# Antibody Fv mutations at the pocket of a bacterial peptidyl-prolyl cis-trans isomerase

A tryptophan sits among the aromatic side chains that line a pocket in the target, a bacterial peptidyl-prolyl cis-trans isomerase. All structures and binding effects described here are model predictions, and experiments might find otherwise.

Target sequence: MAAAPTTEKLPSGVIVEHVTQGTGAQPAADDVVKVNYRGTLPNGTEFDSSAKHGGPATFPLNRVIPCWTQGVQKMKVGGKAKLTCPAATAYGERGVGPIPPNTDLTFEVELVGIVK

Starting Fv: VH: EVKLHQSGAELVNPGASVKISCKAPGYYPDKNDIEWVKQRPGHGLEWIGEIILRNGKINYNEKFKDKATFTADTSSNTAYMQLSSLTSDDSAVYYCAKLAFIYWGQGTTVTVSS VL: DIELTQSPSSMYASLGERVTITCKASQDISNKVNWFQQKPGKSPKTLIYHTRILLDGVPSRFSGSGSGQDYSLIISSLEFEDMGIYYCLQKYDSTLTFGGGTKLELK

Folding the sequences together gives this model.
């Protein structure tokens, strides 16, 4: 059922490129999601992945960076998307850990499920 | 598998200060919101406040704003809580937590000698 | 601050019994309630997020319900390992508050 990827640009500048459209439920902001993901810096360096943590990870959608709160709500369970996160929707001027200040991020996200 | 690691137990004199660390594993879609909680023996849980490492915002419970000071080292993904002017009422187990309390630290026992 | 009143403060129950623990808020908290279990000498463990979302690794005998001011944690069939103290937490207000706790003991 997958067609060519569909790309959405959100008002915040977040870009959601649907690589595989999901057929399941669509999460809301107050849901808890289970995801596989891989995050990369602009130079392509991976700064994090769910595999690094032993498999799919669980996040309340209202406790993640704005890019994810907005972007993952556009996905359906079973889908895969590439999220392009302007720095303001990620870690902004402060940065954190391996992520420098004012750095745009890319995430590959697979929405495995919505918890309950 | 996900665990916040807190610094070890403290035995301290009245009037002194103590600084508790909380190192979180790096999940880099999260906001890195670190919550601090107090539990005295025979008492329930009290929320002290939170620090959001993403933007440096700190929200103290008004009850604790003159007792606790939050800081962080974003490069090591570590939050700190300093407790000042210690009294026996400050003897407690202190917890950190993240992701709206889905993940907890192991607790740090602070004992203020009498 | 929003006050959470847990009932009962303690109770005895038998293995296999259905157990209900309640948490009443002093105002509407829009389902922003978490439930925790704490065993002696251990950190609290989150069971339920946002009124009814059962977290991974939590046995299916646990469930949550409620709305407005009234919330419940339910254990459908009590097991020995369910003994401990249960807390609710509201995350509606900027100042978070916990309920007073419910100690669950085997009869």
């Amino acid at each position: 059922m997958a067609a060519a990827p569909t790309t959405e640009k959100l008002p915040s500048g977040v870009i959601v490129e649907h690589v595989t459209q999901g057929t399941g439920a669509q999460p809301a902001a107050d849901d808890v999601v289970k995801v596989n993901y891989r995050g990369t810096l602009p130079n392509g360096t991976e700064f994090d992945s769910s595999a690094k943590h032993g498999g799919p990870a669980t996040f309340p959608l209202n406790r993640v960076i704005p890019c994810w709160t907005q972007g993952v709500q556009k996905m359906k369970v079973g889908g895969k998307a590439k999220l392009t996160c302007p720095a303001a929707t990620a870690y902004g001027e402060r940065g954190v850990g391996p992520i420098p200040p004012n750095t745009d991020l890319t995430f590959e996200v697979e929405l495995v499920g919505i918890v309950k | 598998e996900v665990k916040l690691h807190q610094s070890g137990a403290e035995l301290v004199n009245p009037g002194a200060s103590v600084k508790i660390s909380c190192k979180a594993p790096g999940y880099y879609p999260d906001k890195n919101d670190i919550e601090w909680v107090k539990q005295r023996p025979g008492h329930g849980l009290e929320w002290i406040g939170e620090i959001i490492l993403r933007n440096g915002k700190i929200n103290y419970n008004e009850k604790f704003k003159d007792k606790a000071t939050f800081t962080a080292d974003t490069s090591s993904n570590t939050a700190y809580m300093q407790l000042s002017s210690l009294t026996s009422d400050d003897s407690a187990v202190y917890y950190c937590a993240k992701l709206a309390f889905i993940y907890w630290g192991q607790g740090t026992t602070v004992t203020v000698s009498s | 601050d929003i006050e959470l009143t847990q009932s009962p403060s303690s109770m005895y129950a038998s293995l296999g019994e259905r157990v209900t623990i309640t948490c009443k808020a002093s105002q509407d908290i829009s389902n922003k309630v978490n439930w925790f279990q704490q065993k002696p000498g251990k950190s609290p463990k989150t069971l339920i997020y946002h009124t009814r979302i059962l977290l991974d690794g939590v046995p299916s005998r646990f469930s949550g319900s409620g709305s407005g001011q009234d919330y419940s944690l339910i254990i459908s069939s009590l097991e020995f390992e369910d003994m401990g103290i249960y807390y609710c937490l509201q995350k509606y207000d900027s100042t978070l508050t916990f309920g007073g706790g419910t100690k669950l003991e085997l009869k």

Numbering is sequential along each chain. Binder residues are marked VH or VL, and unmarked residues belong to the target. At the start, CDR-H1 occupies the pocket, with VH Pro29 against Tyr37, Phe59 and Trp68. Each trial is compared with the parent, the best design up to that point.

## Trial 1: VH I102M

VH I102M, in CDR-H3, is predicted to boost binding and is carried forward. Both side chains pack on Pro60, so the contacts leave the gain unexplained, although flexible methionine may fit this surface more easily than branched isoleucine.

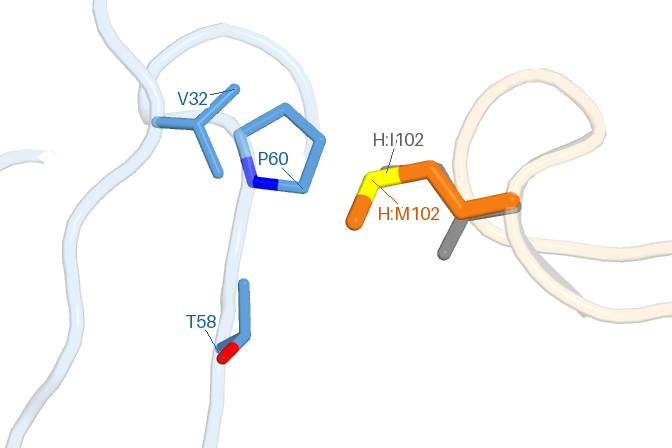
VH I102M near Val32, Thr58 and Pro60, with the old side chain gray, the new one orange and target residues blue. These views use one predicted model apiece and draw its polar contacts as dashes; a bond that most other predictions lack is treated as absent in the text.

## Trial 2: VH R54Y, VH L99Y and VL D56P

Combining VH R54Y, VH L99Y and VL D56P is computed to be unfavorable. In CDR-H2, VH Tyr54 adds packing on Ile65 and Ala90 but lacks the arginine's hydrogen bond to the Ala88 backbone. In CDR-H3, VH Tyr99 extends to Arg63. In CDR-L2, VL Pro56 exchanges a salt bridge with Lys34 for contact with Val115. The VH Glu35 salt bridge to Arg63 also disappears, so lost polar contacts may outweigh the added packing.

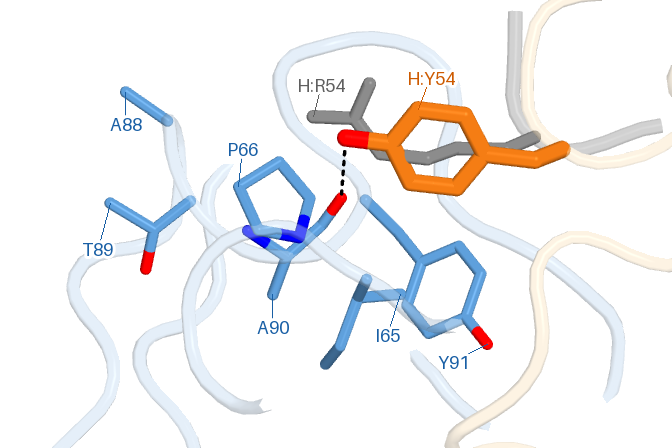
VH R54Y beside Ile65, Pro66, Ala88, Ala90 and Tyr91.

## Trial 3: VH Y28F

With VH Y28F, the Fv is predicted to bind worse. VH Tyr28 packs on Phe47, Asp48, Tyr91, Val96, Pro98 and Ile99. The phenylalanine lies against His53 and Phe59 instead, and VH Tyr27 loses those two partners. This rearrangement of CDR-H1 is a plausible source of the loss.

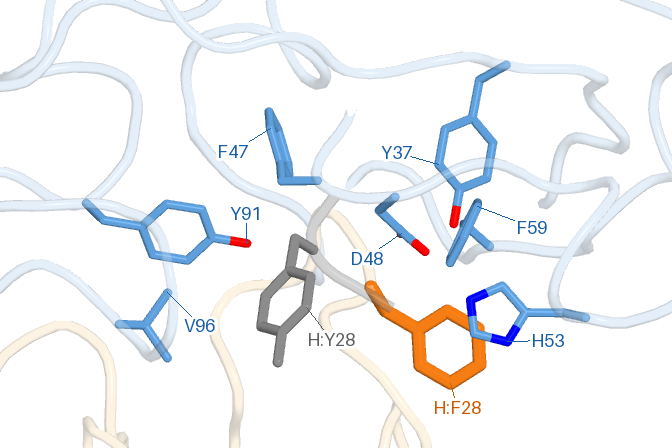
VH Y28F among Phe47, Asp48, His53, Phe59 and Tyr91.

## Trial 4: VL D56E

VL D56E leaves predicted binding about the same, and the parent is retained. Glutamate preserves the salt bridge with Lys34, suggesting that either acidic side chain can serve here.

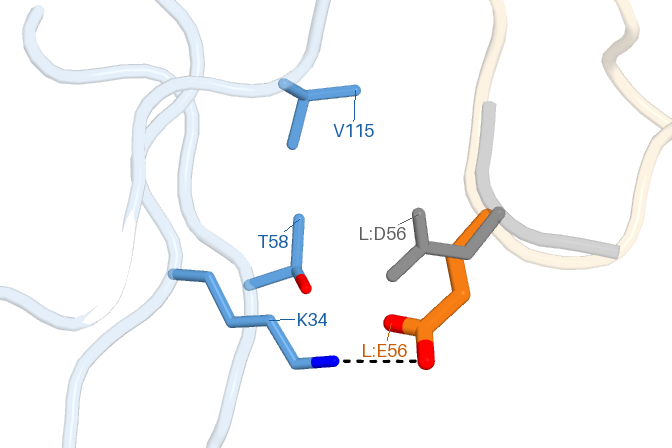
VL D56E near Lys34, Thr58 and Val115.

## Trial 5: VH Y28F, VH R54Y and VL K91H

The variant carrying VH Y28F, VH R54Y and VL K91H scores below the parent in the prediction. VH Phe28 again moves to His53 and Phe59, while VH Tyr54 packs on Ala90 and loses Tyr91. VL K91H removes a positive charge from near Arg63, which should ease repulsion, but the histidine makes no lasting contact. Any benefit is hidden in the combination.

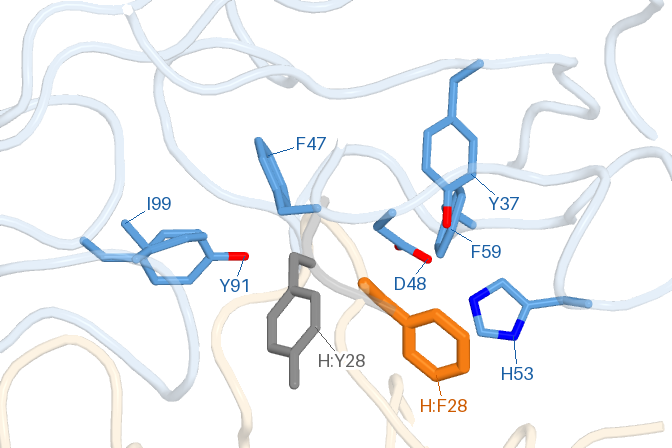
VH Y28F with Phe47, His53, Phe59, Tyr91 and Ile99.

## Trial 6: VH Y28F, VH K31E and VH L99F

Together, VH Y28F, VH K31E and VH L99F are computed to be favorable, and all three enter the parent. Here VH Phe28 keeps every packing partner of the tyrosine, so the missing hydroxyl does not always displace the ring. VH Glu31 retains the backbone hydrogen bond with Arg63, gains a salt bridge to it and packs on Val64. VH Phe99 covers Phe59 and Pro60, as leucine does. Reversing the charge beside Arg63 is an attractive explanation, but this trial cannot isolate it.

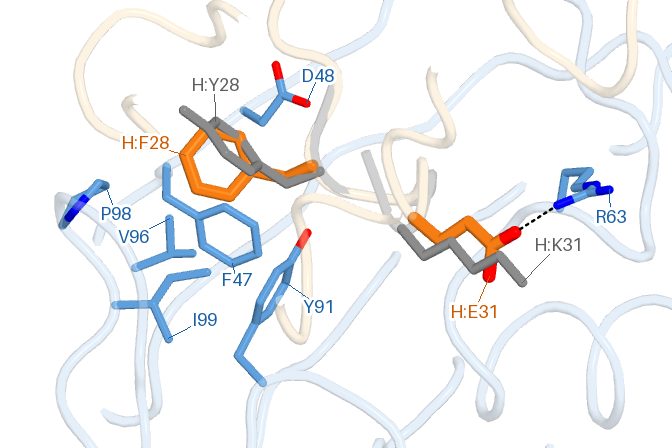
VH Y28F and VH K31E with Phe47, Asp48, Arg63, Tyr91 and Ile99.

## Trial 7: VL D56W

VL D56W is predicted to diminish binding sharply. The salt bridge with Lys34 is lost, and the indole only grazes Lys34 and Val115. Its bulk apparently finds no surface that would compensate for the missing charge pair.

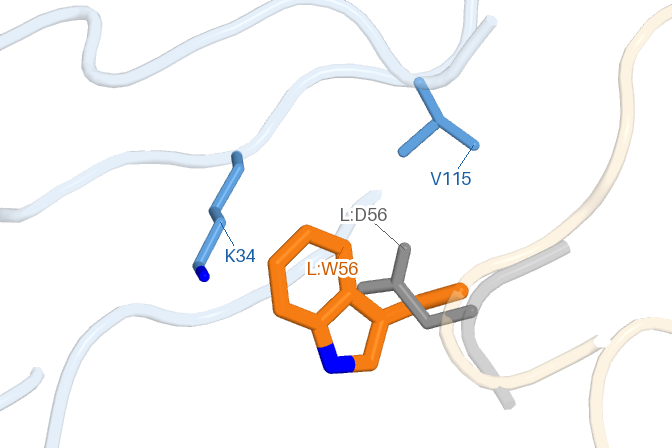
VL D56W beside Lys34 and Val115.

## Trial 8: VL L55E

The CDR-L2 mutation VL L55E is computed to be strongly unfavorable. Neither residue holds a steady contact with the target, yet VL Tyr49 loses Pro60 and VH Asp33 loses its salt bridge with Arg63. The leucine may support the binding surface from behind, a role poorly suited to a charged group.

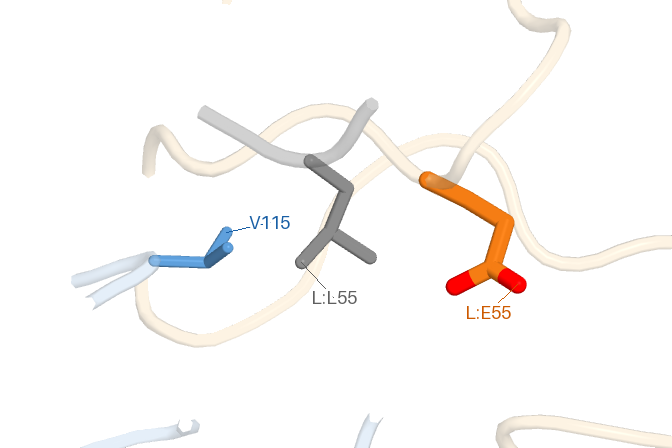
VL L55E near Val115.

## Trial 9: VL H50K

An Fv with VL H50K is predicted to bind worse. In CDR-L2, VL His50 packs on Asp30 and hydrogen-bonds to it, whereas lysine packs there and forms a salt bridge. The contacts do not account for the loss, but they show that a new charge pair need not be an improvement.

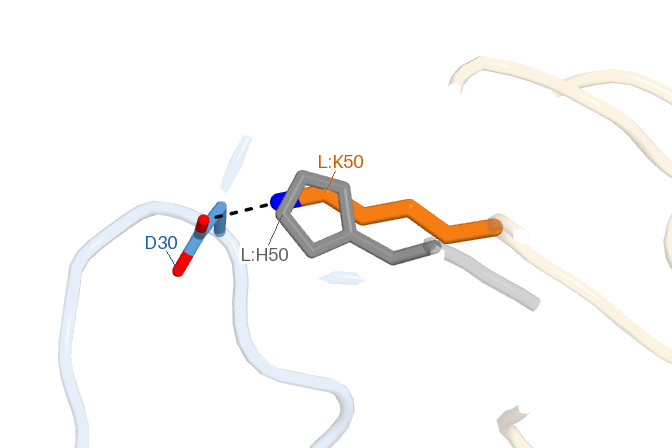
VL H50K beside Asp30.

## Trial 10: VH M102Q, VL Y49Q and VL H50R

The prediction for VH M102Q, VL Y49Q and VL H50R scores far below the parent. VH Met102 and the framework residue VL Tyr49 both pack on Val32 and Pro60, while the glutamines scarcely reach the target. VL Arg50 pairs with Asp30, but this seems a poor exchange for covering a nonpolar patch.

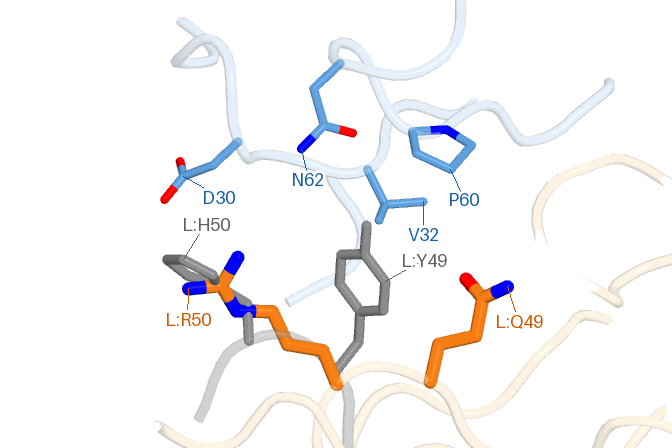
VL Y49Q and VL H50R near Asp30, Val32, Pro60 and Asn62.

## Trial 11: VH D33T, VL Y49N and VL D56T

Introducing VH D33T, VL Y49N and VL D56T is predicted to diminish binding. The threonines give up the salt bridges with Arg63 and Lys34, respectively. VL Asn49 merely brushes Val32, and VL His50 disengages from Asp30. Any of these losses could contribute.

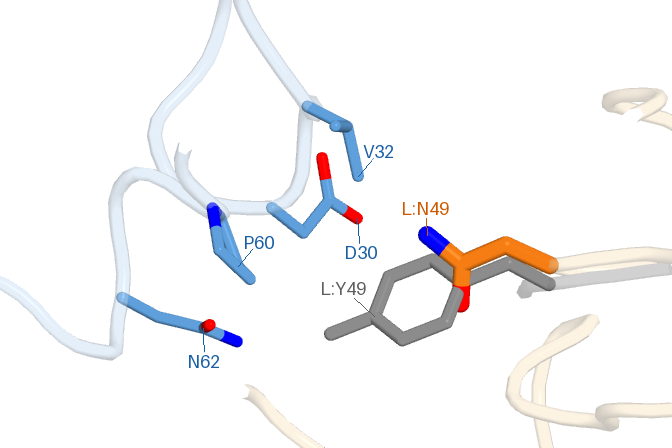
VL Y49N near Asp30, Val32, Pro60 and Asn62.

## Trial 12: VH L53I, VH R54Y and VH F99L

With VH L53I, VH R54Y and VH F99L, the design is predicted to bind much worse. VH residue 53 skims Arg94 in either form. VH Tyr54 loses Ile65 and the hydrogen bond to the Ala90 backbone, and VH Leu99 keeps Phe59 but loses Pro60. Every variant containing VH R54Y so far falls behind its parent, although none tests it alone.

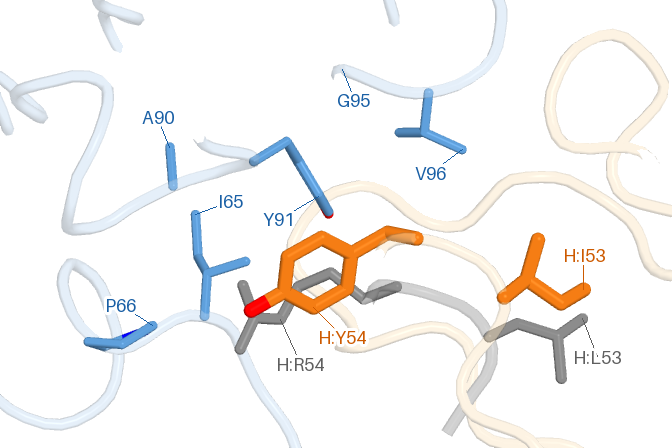
VH R54Y and VH L53I near Ile65, Pro66, Ala90 and Tyr91.

## Trial 13: VH P29L

VH P29L is computed to be unfavorable. Leucine keeps the proline's contacts with Tyr37, Phe59, Trp68 and the Ile65 backbone, and adds Val64 and Phe107. A backbone hydrogen bond to Tyr91 passes from VH Phe28 to VH Leu29. Since packing is not lost, proline's advantage may lie in its rigid ring holding the loop in shape.

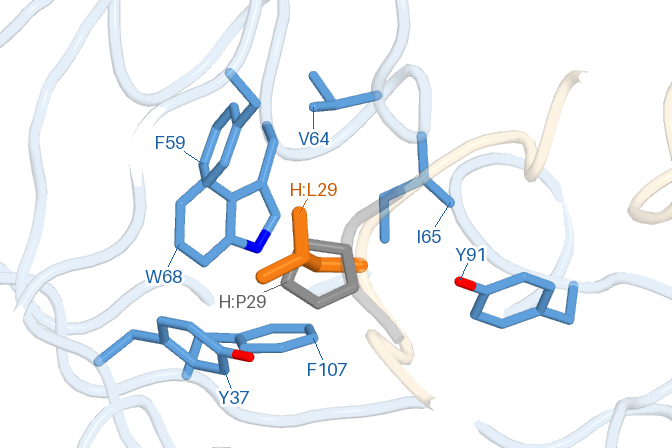
VH P29L among Tyr37, Phe59, Val64, Trp68 and Phe107.

## Trial 14: VH F99N

A large drop in binding is predicted for VH F99N. Asparagine hydrogen-bonds to the Thr58 backbone but gives up packing on Phe59 and Pro60, and VL His50 loses Asp30. A small amide appears unable to replace a hydrophobic side chain on this surface.

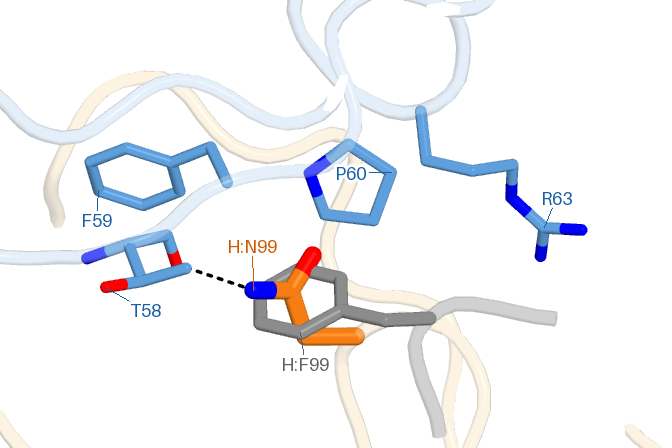
VH F99N near Thr58, Phe59, Pro60 and Arg63.

## Trial 15: VL D56Y

VL D56Y scores below the parent in the model. Tyrosine forfeits the Lys34 salt bridge and finds no stable partner. Only glutamate matches aspartate among the replacements tried here, which points to a preference for negative charge.

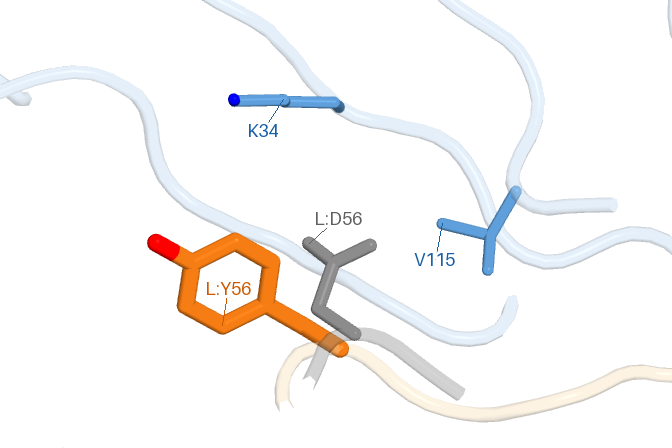
VL D56Y near Lys34 and Val115.

## Trial 16: VL Y49Q

On its own, VL Y49Q is computed to be highly unfavorable. Glutamine makes only glancing contact with Val32 and Pro60, VL Ile53 leaves Val115, and VL Asp56 loses Lys34. The tyrosine ring thus seems to seat the neighboring CDR-L2 as well as covering its own patch.

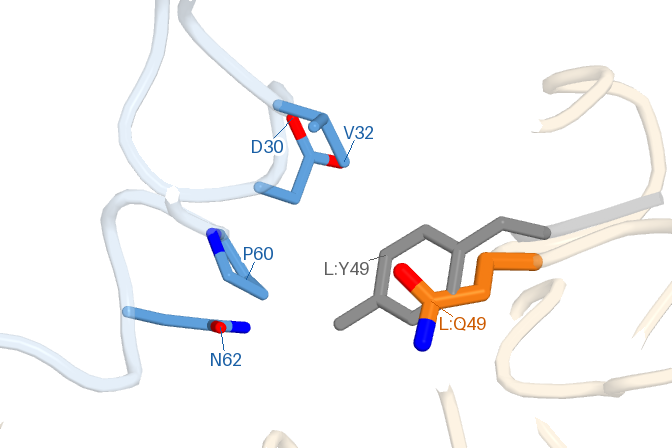
VL Y49Q with Asp30, Val32, Pro60 and Asn62.

## Trial 17: VH N32G

VH N32G is predicted to boost binding and is kept. Neither residue engages the target steadily, but VH Pro29 now reaches Phe107 and VH Arg54 packs on Ala90. Glycine's backbone freedom may let CDR-H1 settle further into the pocket.

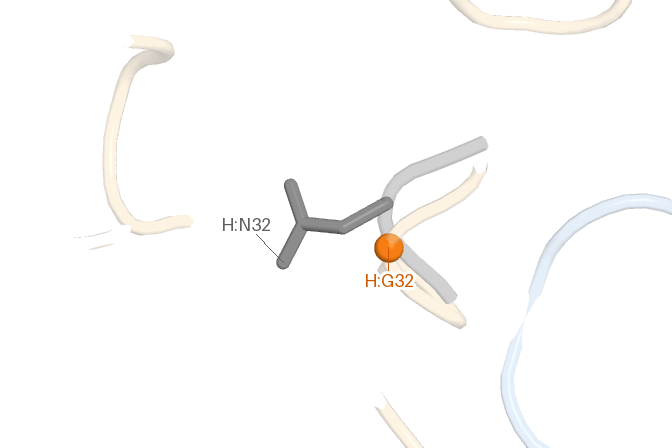
VH N32G, with no target residue close enough to be drawn.

## The resulting design

The best design carries VH Y28F, K31E, N32G, L99F and I102M, with VL unchanged. It is predicted to bind far better than the starting Fv, and its interface is modelled with confidence.

Final Fv: VH: EVKLHQSGAELVNPGASVKISCKAPGYFPDEGDIEWVKQRPGHGLEWIGEIILRNGKINYNEKFKDKATFTADTSSNTAYMQLSSLTSDDSAVYYCAKFAFMYWGQGTTVTVSS VL: DIELTQSPSSMYASLGERVTITCKASQDISNKVNWFQQKPGKSPKTLIYHTRILLDGVPSRFSGSGSGQDYSLIISSLEFEDMGIYYCLQKYDSTLTFGGGTKLELK

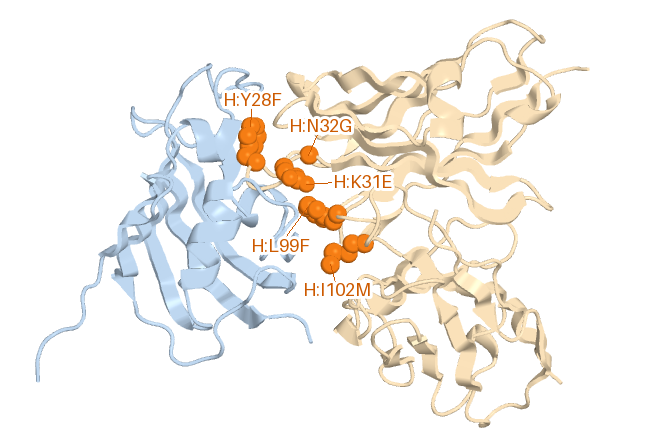
The final complex, with the target pale blue, the binder pale orange and side chains that differ from the start as orange spheres.

## What the target wants from a binder

In the pocket, the predictions favor proline at VH 29 against Trp68, an aromatic ring at VH 28 reaching Phe47 and Ile99, and glycine at VH 32. Arginine at VH 54 suits the rim near Ala90 and Tyr91. The surface formed by Val32, Phe59 and Pro60 calls for hydrophobic cover from VH Phe99, VH Met102 and VL Tyr49.

The favored design surrounds Arg63 with acids at VH 31, 33, 35 and 50, and Lys34 accepts either acid at VL 56. Histidine is preferred to lysine at VL 50, opposite Asp30.

The predictions argue against small polar residues on the hydrophobic surface, aromatic rings at VL 56, leucine at VH 29 and glutamate at VL 55. Extra contacts alone are an unreliable guide, and residues that do not touch the target can still shift predicted binding.